Reshaping a minibinder against ribosomal protein S18-alanine N-acetyltransferase

The starting design was a 66-residue minibinder with two helices, set against ribosomal protein S18-alanine N-acetyltransferase from Betaproteobacteria.

Target sequence: MTSLNFATTTIALMQPQDLPAVIEIERQSNSHPWTERNFRDAITSGYLSLVAREHGEICAFAIARAVVDEAELLLIAVAPSQRRQGVAALLWIELAQRLQITGATKVFLEVRASNVPARSFYASRGFSQVGVRKNYYPNGVHNGDREHAVQMQVTL

Starting binder: MKKKKFTEKEVRKFFKKLFKILFKFIDFVMENKKDNDDDEKILEILRYRYNALKEIYREIMRELRR

This is the structural model for those sequences.
């Protein structure tokens, strides 16, 4: 049934040379994207930073940081052409396993209240809402028109 | 009236709280920074301090596990 000869999805640690592709995915996924400096700081600070590749091309990335026995999922994004193909779930599974190996027992994240697809994805991974930060995210160029962040957590 | 020495659990709890506060400040600076050199210097200082605190935590944990 699955006789395709294309390369399988591979997941590896993000390297500095990966940043052009990662930044492009971030720009396509986030209205207020991380800068190149932010990504470089994440790598230098030892945040768990992963890329997923299909057919040799980076199609997704995730960044988390361990905080003693907990972790924060800071970013997870998939290139628009690869959405709905399960890459985000594969990335999350690998990220969670690596975080668990470091001793993390819970993962926290924050997501825009309006980002229903992301919230649904996180719920499907076992995350539940535990709070709201009012007016946390900037919302375009509108000063004072900020969006709430939903706080979610999962126990590993 | 006896005093216990620091446990690994107590040290983990203390440093977890400390790192969470530091990350909240880092996130605040990143979210509110303007494109100028002063804000980038603040982030550089915070990253340096975070790395130094991580090393202190690791050293303390090694001593407690001896």

The binder's first helix lay across target Val67 and Val68, with salt bridges to target Arg65, Asp69 and Glu70. Its second helix paired with target Arg37 and Asp41. All structures and binding effects here came from computational prediction, not measurement. Each candidate was compared with the parent sequence, the best binder so far, and substituted residues always belong to the binder.

Candidate 1 changed Arg12 to Tyr, Glu31 to Gln and Lys54 to Arg. Arg12 had rested on target Val68, Lys54 had grazed target Ser45, and Glu31 had no regular partner. Predicted binding was reduced. No reliable pose emerged, leaving the cause unclear.

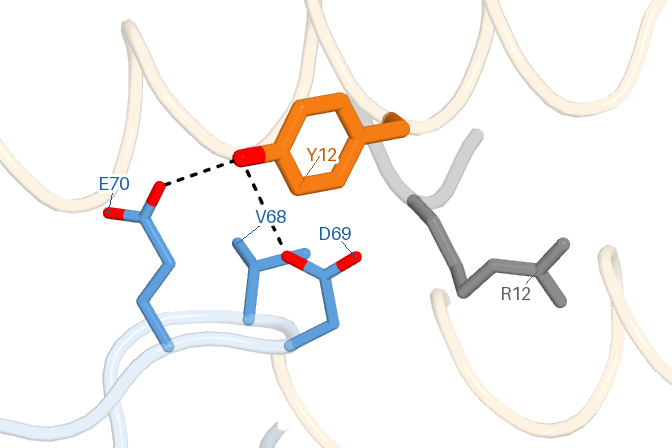
Arg12 to Tyr near target Val68, Asp69 and Glu70, with the old side chain gray, the new one orange and target residues blue. Each close-up shows one of several predicted models, with close polar atoms joined by dashes; a bond that most other predictions lack is treated as absent in the text.

Candidate 2 changed Asp27 to Glu and Met30 to Glu, where the old residues formed a salt bridge with target Arg65 and touched target Asn38, respectively. This was predicted to be harmful. The placement was uncertain, but a new carboxylate near target Asp41 may have been repelled.

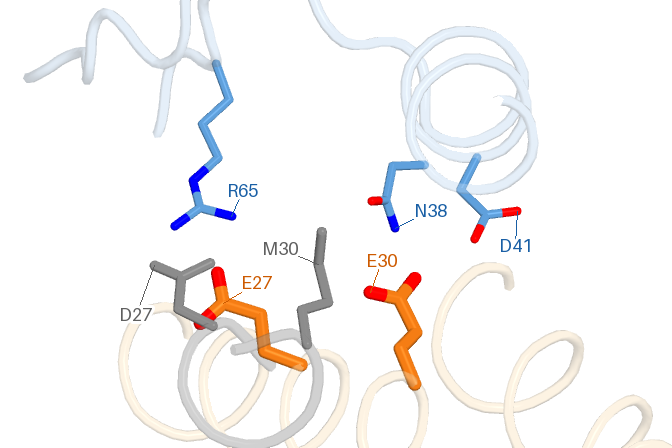
Asp27 to Glu and Met30 to Glu near target Asn38, Asp41 and Arg65.

Candidate 3 combined Glu31 to Thr, Arg47 to Lys and Lys54 to Gln. Only Arg47 had a firm contact, its salt bridge with target Asp41. The set was expected to reduce affinity and gave no dependable pose. Lysine keeps the charge but may not reproduce arginine's reach and hydrogen bonding.

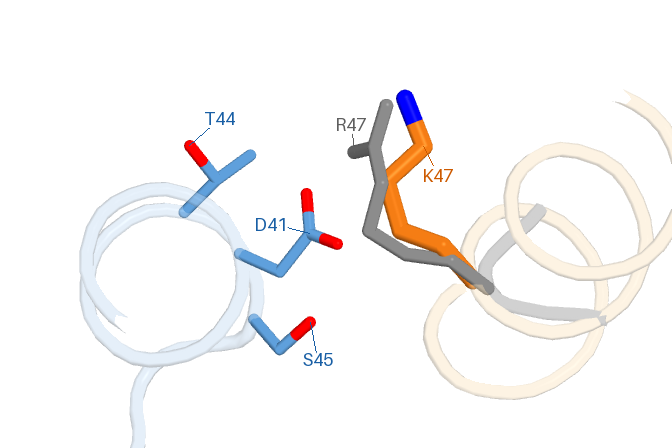
Arg47 to Lys, overlaid on the parent's pose, near target Asp41, Thr44 and Ser45.

Candidate 4 changed Lys16 to Trp and Arg47 to Tyr. Lys16 had paired with target Asp69 and Glu70, and Arg47 with target Asp41. The substitutions were predicted to destabilize the complex. The pose was unresolved, though neutral rings cannot supply those salt bridges.

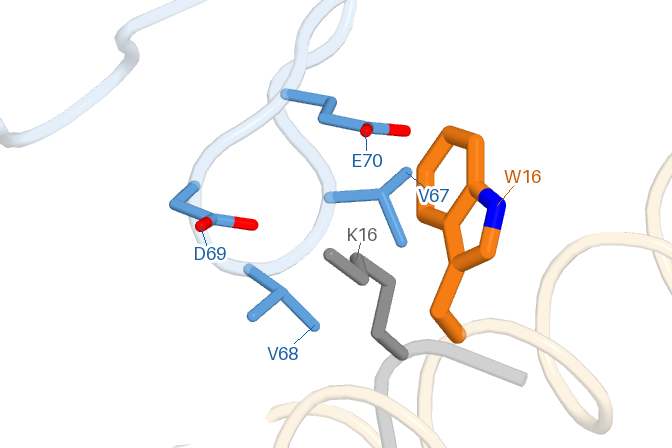
Lys16 to Trp near target Val67, Val68, Asp69 and Glu70.

Candidate 5 changed Phe15 to Tyr, at a glancing contact with target Val68, and Glu40 to Gln, at a salt bridge with target Arg37. The pair was predicted to be neutral. That salt bridge may have been dispensable, although the pose was uncertain.

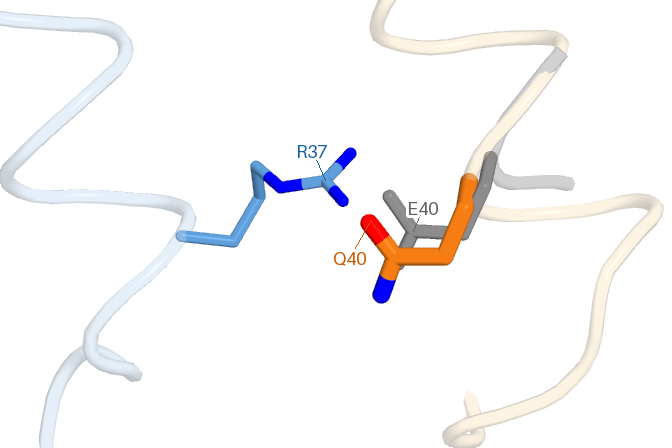
Glu40 to Gln near target Arg37.

Candidate 6 paired Phe15 to Tyr with Tyr57 to Leu. Both original rings had brushed target Val68. The prediction was deleterious, with no trustworthy pose. Since Tyr15 had appeared in a neutral candidate, the smaller Leu57 was the likelier cause.

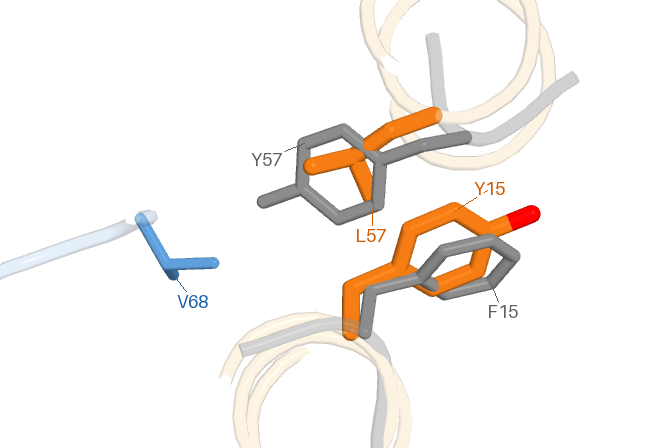
Tyr57 to Leu and Phe15 to Tyr near target Val68.

Candidate 7 changed Lys16 to His, Lys20 to Gly and Asp27 to Met. The lysines had paired with target Glu70, Lys16 also with target Asp69, and Asp27 with target Arg65. Predicted binding fell, and no clear pose formed. Lost charge pairing could explain this, as could glycine's tendency to loosen helices.

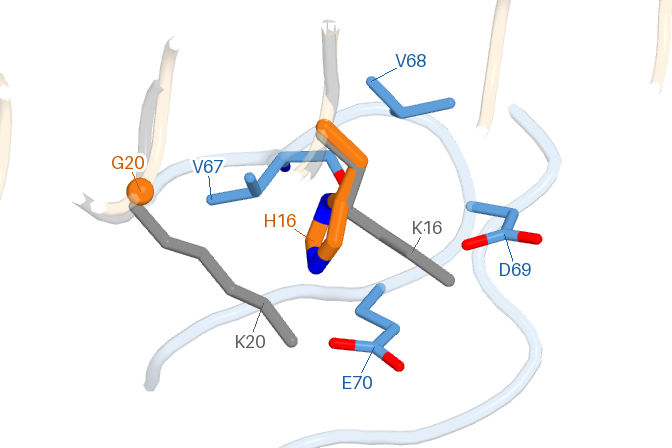
Lys16 to His and Lys20 to Gly, overlaid on the parent's pose, near target Val67, Val68, Asp69 and Glu70.

Candidate 8 changed Phe23 to Leu and Asp35 to Glu. Phe23 had leaned on target Tyr47, Arg65 and Val67, while Asp35 sat in the loop without a partner. The pair was expected to enhance affinity and became the parent sequence. Leu23 kept target Arg65 and Val67, Glu35 made no lasting contact, and binder Arg12 reached target Asp69. A smaller side chain may have let the helix settle, though neither substitution was tested alone.

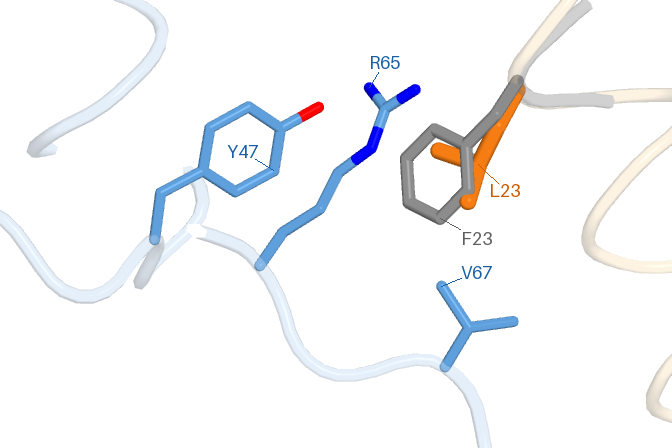
Phe23 to Leu near target Tyr47, Arg65 and Val67.

Candidate 9 changed Arg12 to Lys and Ile42 to Glu. Arg12 had touched target Val68 and Asp69, while Ile42 had no consistent target contact. Predicted binding was sharply reduced, with no reliable pose. Replacing a hydrophobic residue with a charge may have disturbed the binder's own packing.

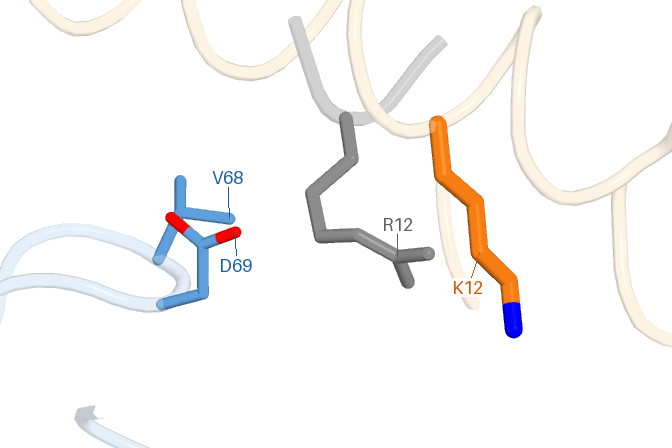
Arg12 to Lys, overlaid on the parent's pose, near target Val68 and Asp69.

Candidate 10 combined Arg12 to Tyr, Lys20 to Glu and Glu40 to Asp. The old residues had met target Val68 and Asp69, target Glu70, and target Arg37, respectively. This was predicted to be very harmful. The pose was undetermined, but Glu20 plausibly turned attraction to target Glu70 into repulsion.

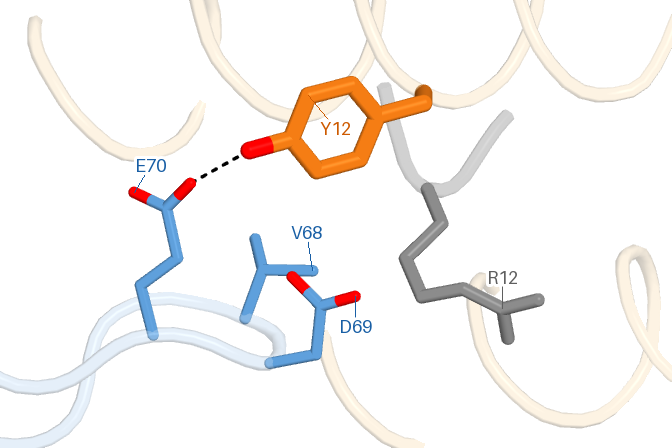
Arg12 to Tyr near target Val68, Asp69 and Glu70.

Candidate 11 changed Ile26 to Lys, Met30 to Ile and Leu64 to Met. Only Met30 had a steady contact, with target Asn38. The set was predicted to stabilize the complex greatly and became the parent sequence. Lys26 formed a salt bridge with target Asp41 and hydrogen bonds to target Ser45 and Tyr47. Ile30 fitted against target Arg37, Asn38 and Asp41, while Met64 stayed uninvolved. Binder Arg12 and Asp39 gained salt bridges to target Asp69 and Arg37, respectively, though binder Lys20 lost its own. An amine suits that acidic, hydroxyl-rich patch, but the credit could not be divided.

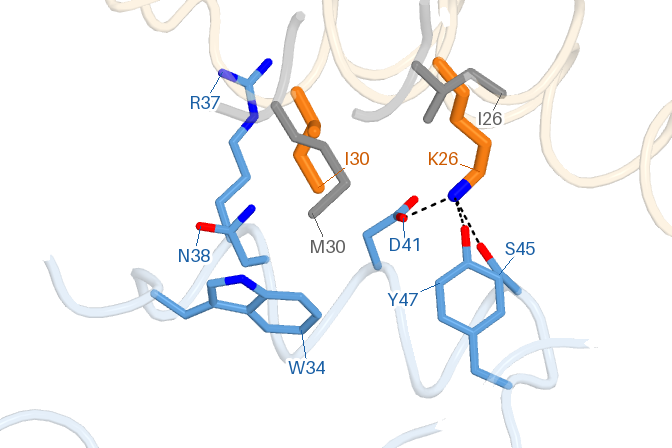
Met30 to Ile and Ile26 to Lys near target Arg37, Asn38, Asp41, Ser45 and Tyr47.

Candidate 12 changed Asp27 to Gly, at the salt bridge with target Arg65, and Lys54 to Leu, at a faint contact with target Gly46 and Ala66. It was expected to reduce affinity. Neither new residue engaged the target, and binder Tyr50 and Asn51 lost hydrogen bonds to its backbone. Both helices had probably lost some support.

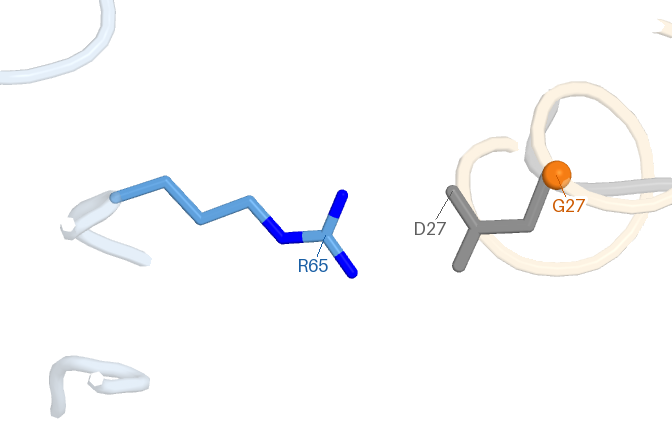
Asp27 to Gly near target Arg65.

Candidate 13 changed Leu23 to Trp, beside target Arg65, and Ile30 to Phe, beside target Arg37, Asn38 and Asp41. Predicted binding dropped steeply. Both rings made contacts, Trp23 adding target Ser45 and Tyr47, but binder Lys26 lost its hydrogen bond to target Ser45 and lay near the like charge of target Arg65. The extra bulk may have crowded that lysine.

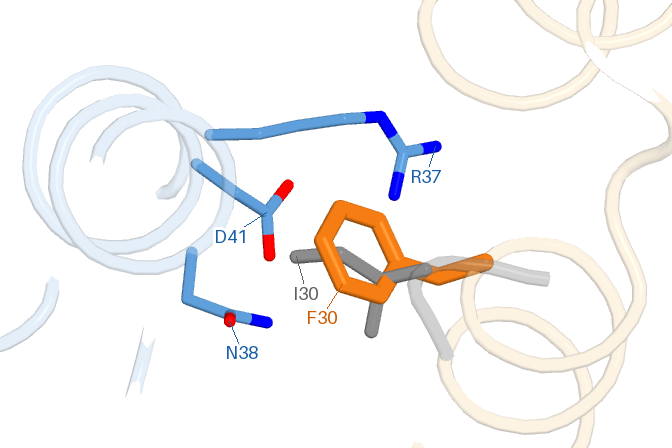
Ile30 to Phe near target Arg37, Asn38 and Asp41.

Candidate 14 changed Phe15 to Tyr, at the edge of target Val68, and Lys26 to Leu, at the link to target Asp41, Ser45 and Tyr47. The pair was predicted to be strongly deleterious and gave no settled pose. Leucine cannot make lysine's polar bonds, making it the main suspect.

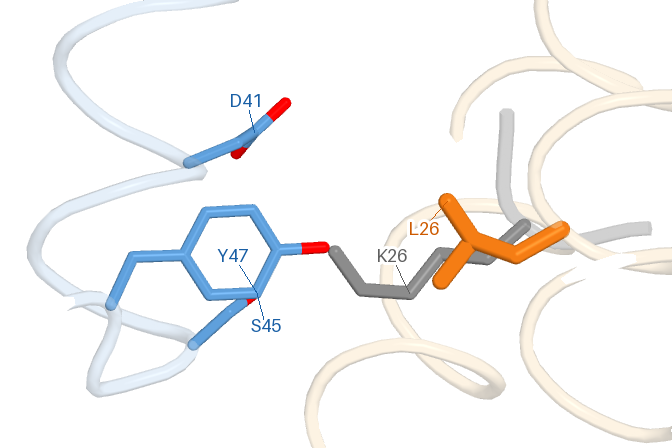
Lys26 to Leu near target Asp41, Ser45 and Tyr47.

Candidate 15 combined Phe19 to Leu, Lys20 to Leu and Tyr50 to Phe. Phe19 had covered target Val67 and Val68, and Lys20 now lacked a partner. Tyr50 had touched target Tyr47 and hydrogen bonded to the backbone of target Ala66. Predicted binding was reduced. Both leucines met target Val67, but Phe50 disengaged and binder Asn51 lost its backbone bond to target Ser45. The missing hydroxyl may have unmoored the second helix.

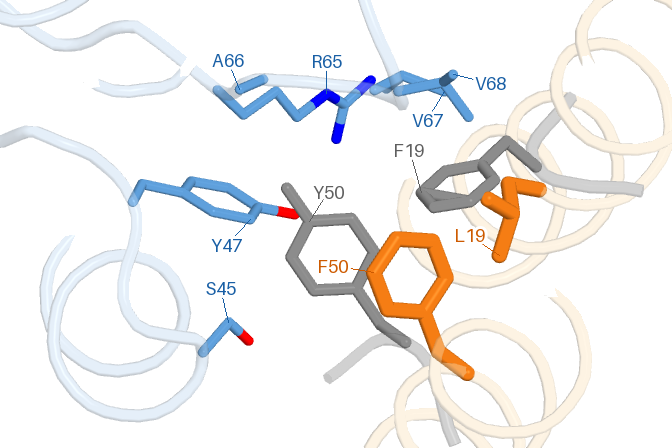
Phe19 to Leu and Tyr50 to Phe near target Tyr47, Ala66, Val67 and Val68.

Candidate 16 changed Phe19 to Met, over target Val67 and Val68, and Lys33 to Tyr, at a loop position with no steady contact. The pair was predicted to be beneficial and became the parent sequence. Met19 kept only target Val67, binder Tyr33 and Ile30 made backbone hydrogen bonds with target Arg37, and binder Lys20 regained its salt bridge. Removing a positive charge near target Arg37 may have helped the loop approach.

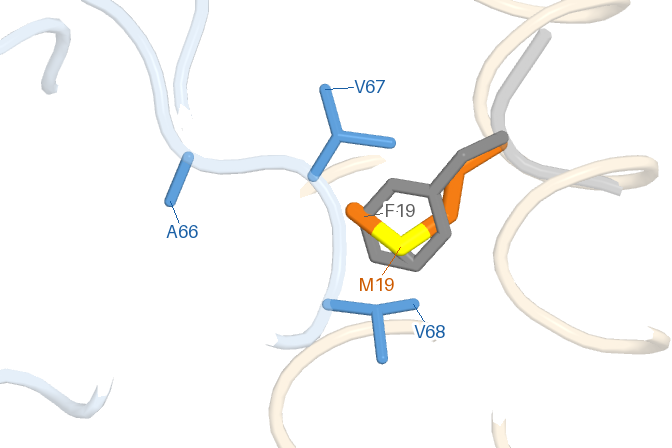
Phe19 to Met near target Ala66, Val67 and Val68.

Candidate 17 changed Arg12 to Asn and Arg47 to Phe, whose salt bridges went to target Asp69 and Asp41, respectively. This was predicted to destabilize the complex severely. Asn12 touched only target Val68 and Phe47 only target Ser45. Such packing apparently could not replace the lost charge pairing.

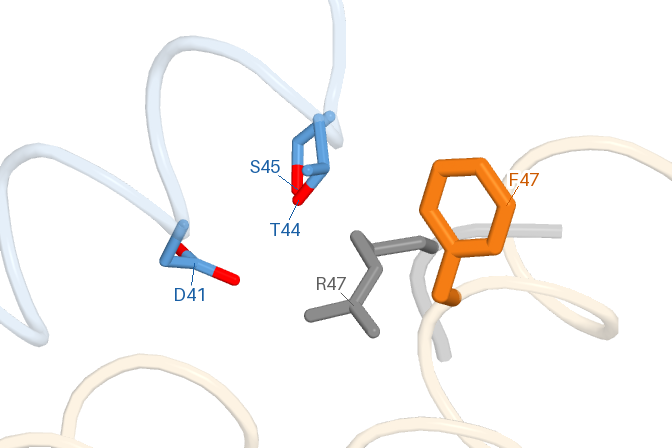
Arg47 to Phe near target Asp41, Thr44 and Ser45.

Candidate 18 changed Lys26 to Glu, at the link to target Asp41, Ser45 and Tyr47, and Glu31 to Gln, now hydrogen bonded to target Asn38. It was expected to reduce affinity greatly. No credible pose emerged, probably because Glu26 would repel target Asp41.

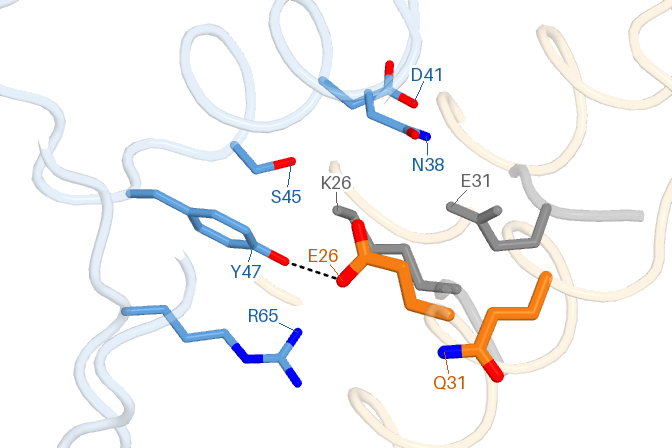
Lys26 to Glu and Glu31 to Gln near target Asn38, Asp41, Ser45 and Tyr47.

Candidate 19 combined Arg12 to Lys, Lys16 to Arg and Glu31 to Asn. Arg12 had paired with target Asp69, Lys16 with target Asp69 and Glu70, and Glu31 with target Asn38. Predicted binding was essentially unchanged, so the parent sequence stayed. Lys12 lost its salt bridge, but Arg16 and Asn31 preserved their predecessors' polar bonds, which may have sufficed.

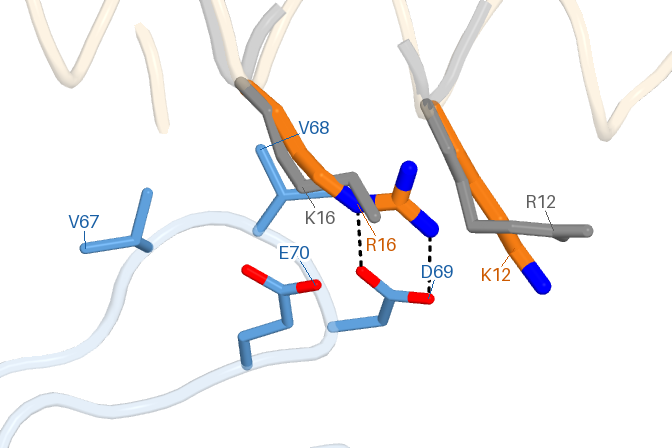
Lys16 to Arg and Arg12 to Lys near target Val67, Val68, Asp69 and Glu70.

Candidate 16 was the best overall, with a confidently modelled interface and predicted binding far better than at the start. It carried Phe19 to Met, Phe23 to Leu, Ile26 to Lys, Met30 to Ile, Lys33 to Tyr, Asp35 to Glu and Leu64 to Met.

Final binder: MKKKKFTEKEVRKFFKKLMKILLKFKDFVIENYKENDDDEKILEILRYRYNALKEIYREIMREMRR

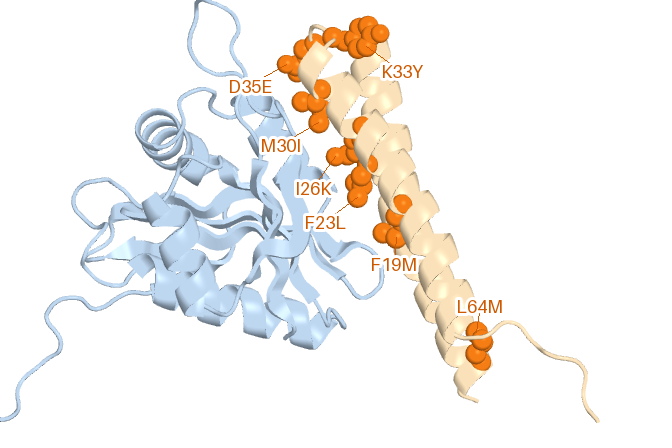
The final complex, with the target pale blue, the binder pale orange and side chains that differ from the start as orange spheres.

The predictions favored charge pairing around compact hydrophobic contacts, although substitutions always came in groups, so individual roles remain inferences. On the binder, they favored Lys26 facing target Asp41, Ser45 and Tyr47, Arg47 also facing target Asp41, and Asp27 facing target Arg65. Binder positions 12, 16 and 20 suited positive side chains near target Asp69 and Glu70, with lysine or arginine tolerated at 12 and 16.

Among these charges, the predictions favored medium-sized nonpolar residues at binder positions 19, 23 and 30, a hydroxyl on binder Tyr50 for the target backbone, and an acidic or uncharged neighborhood for target Arg37. They argued against acids at binder positions 20, 26 and 30, large rings at 23 and 30 together, glycine in the first helix, and trading the salt bridges to target Asp41 for hydrophobic contact.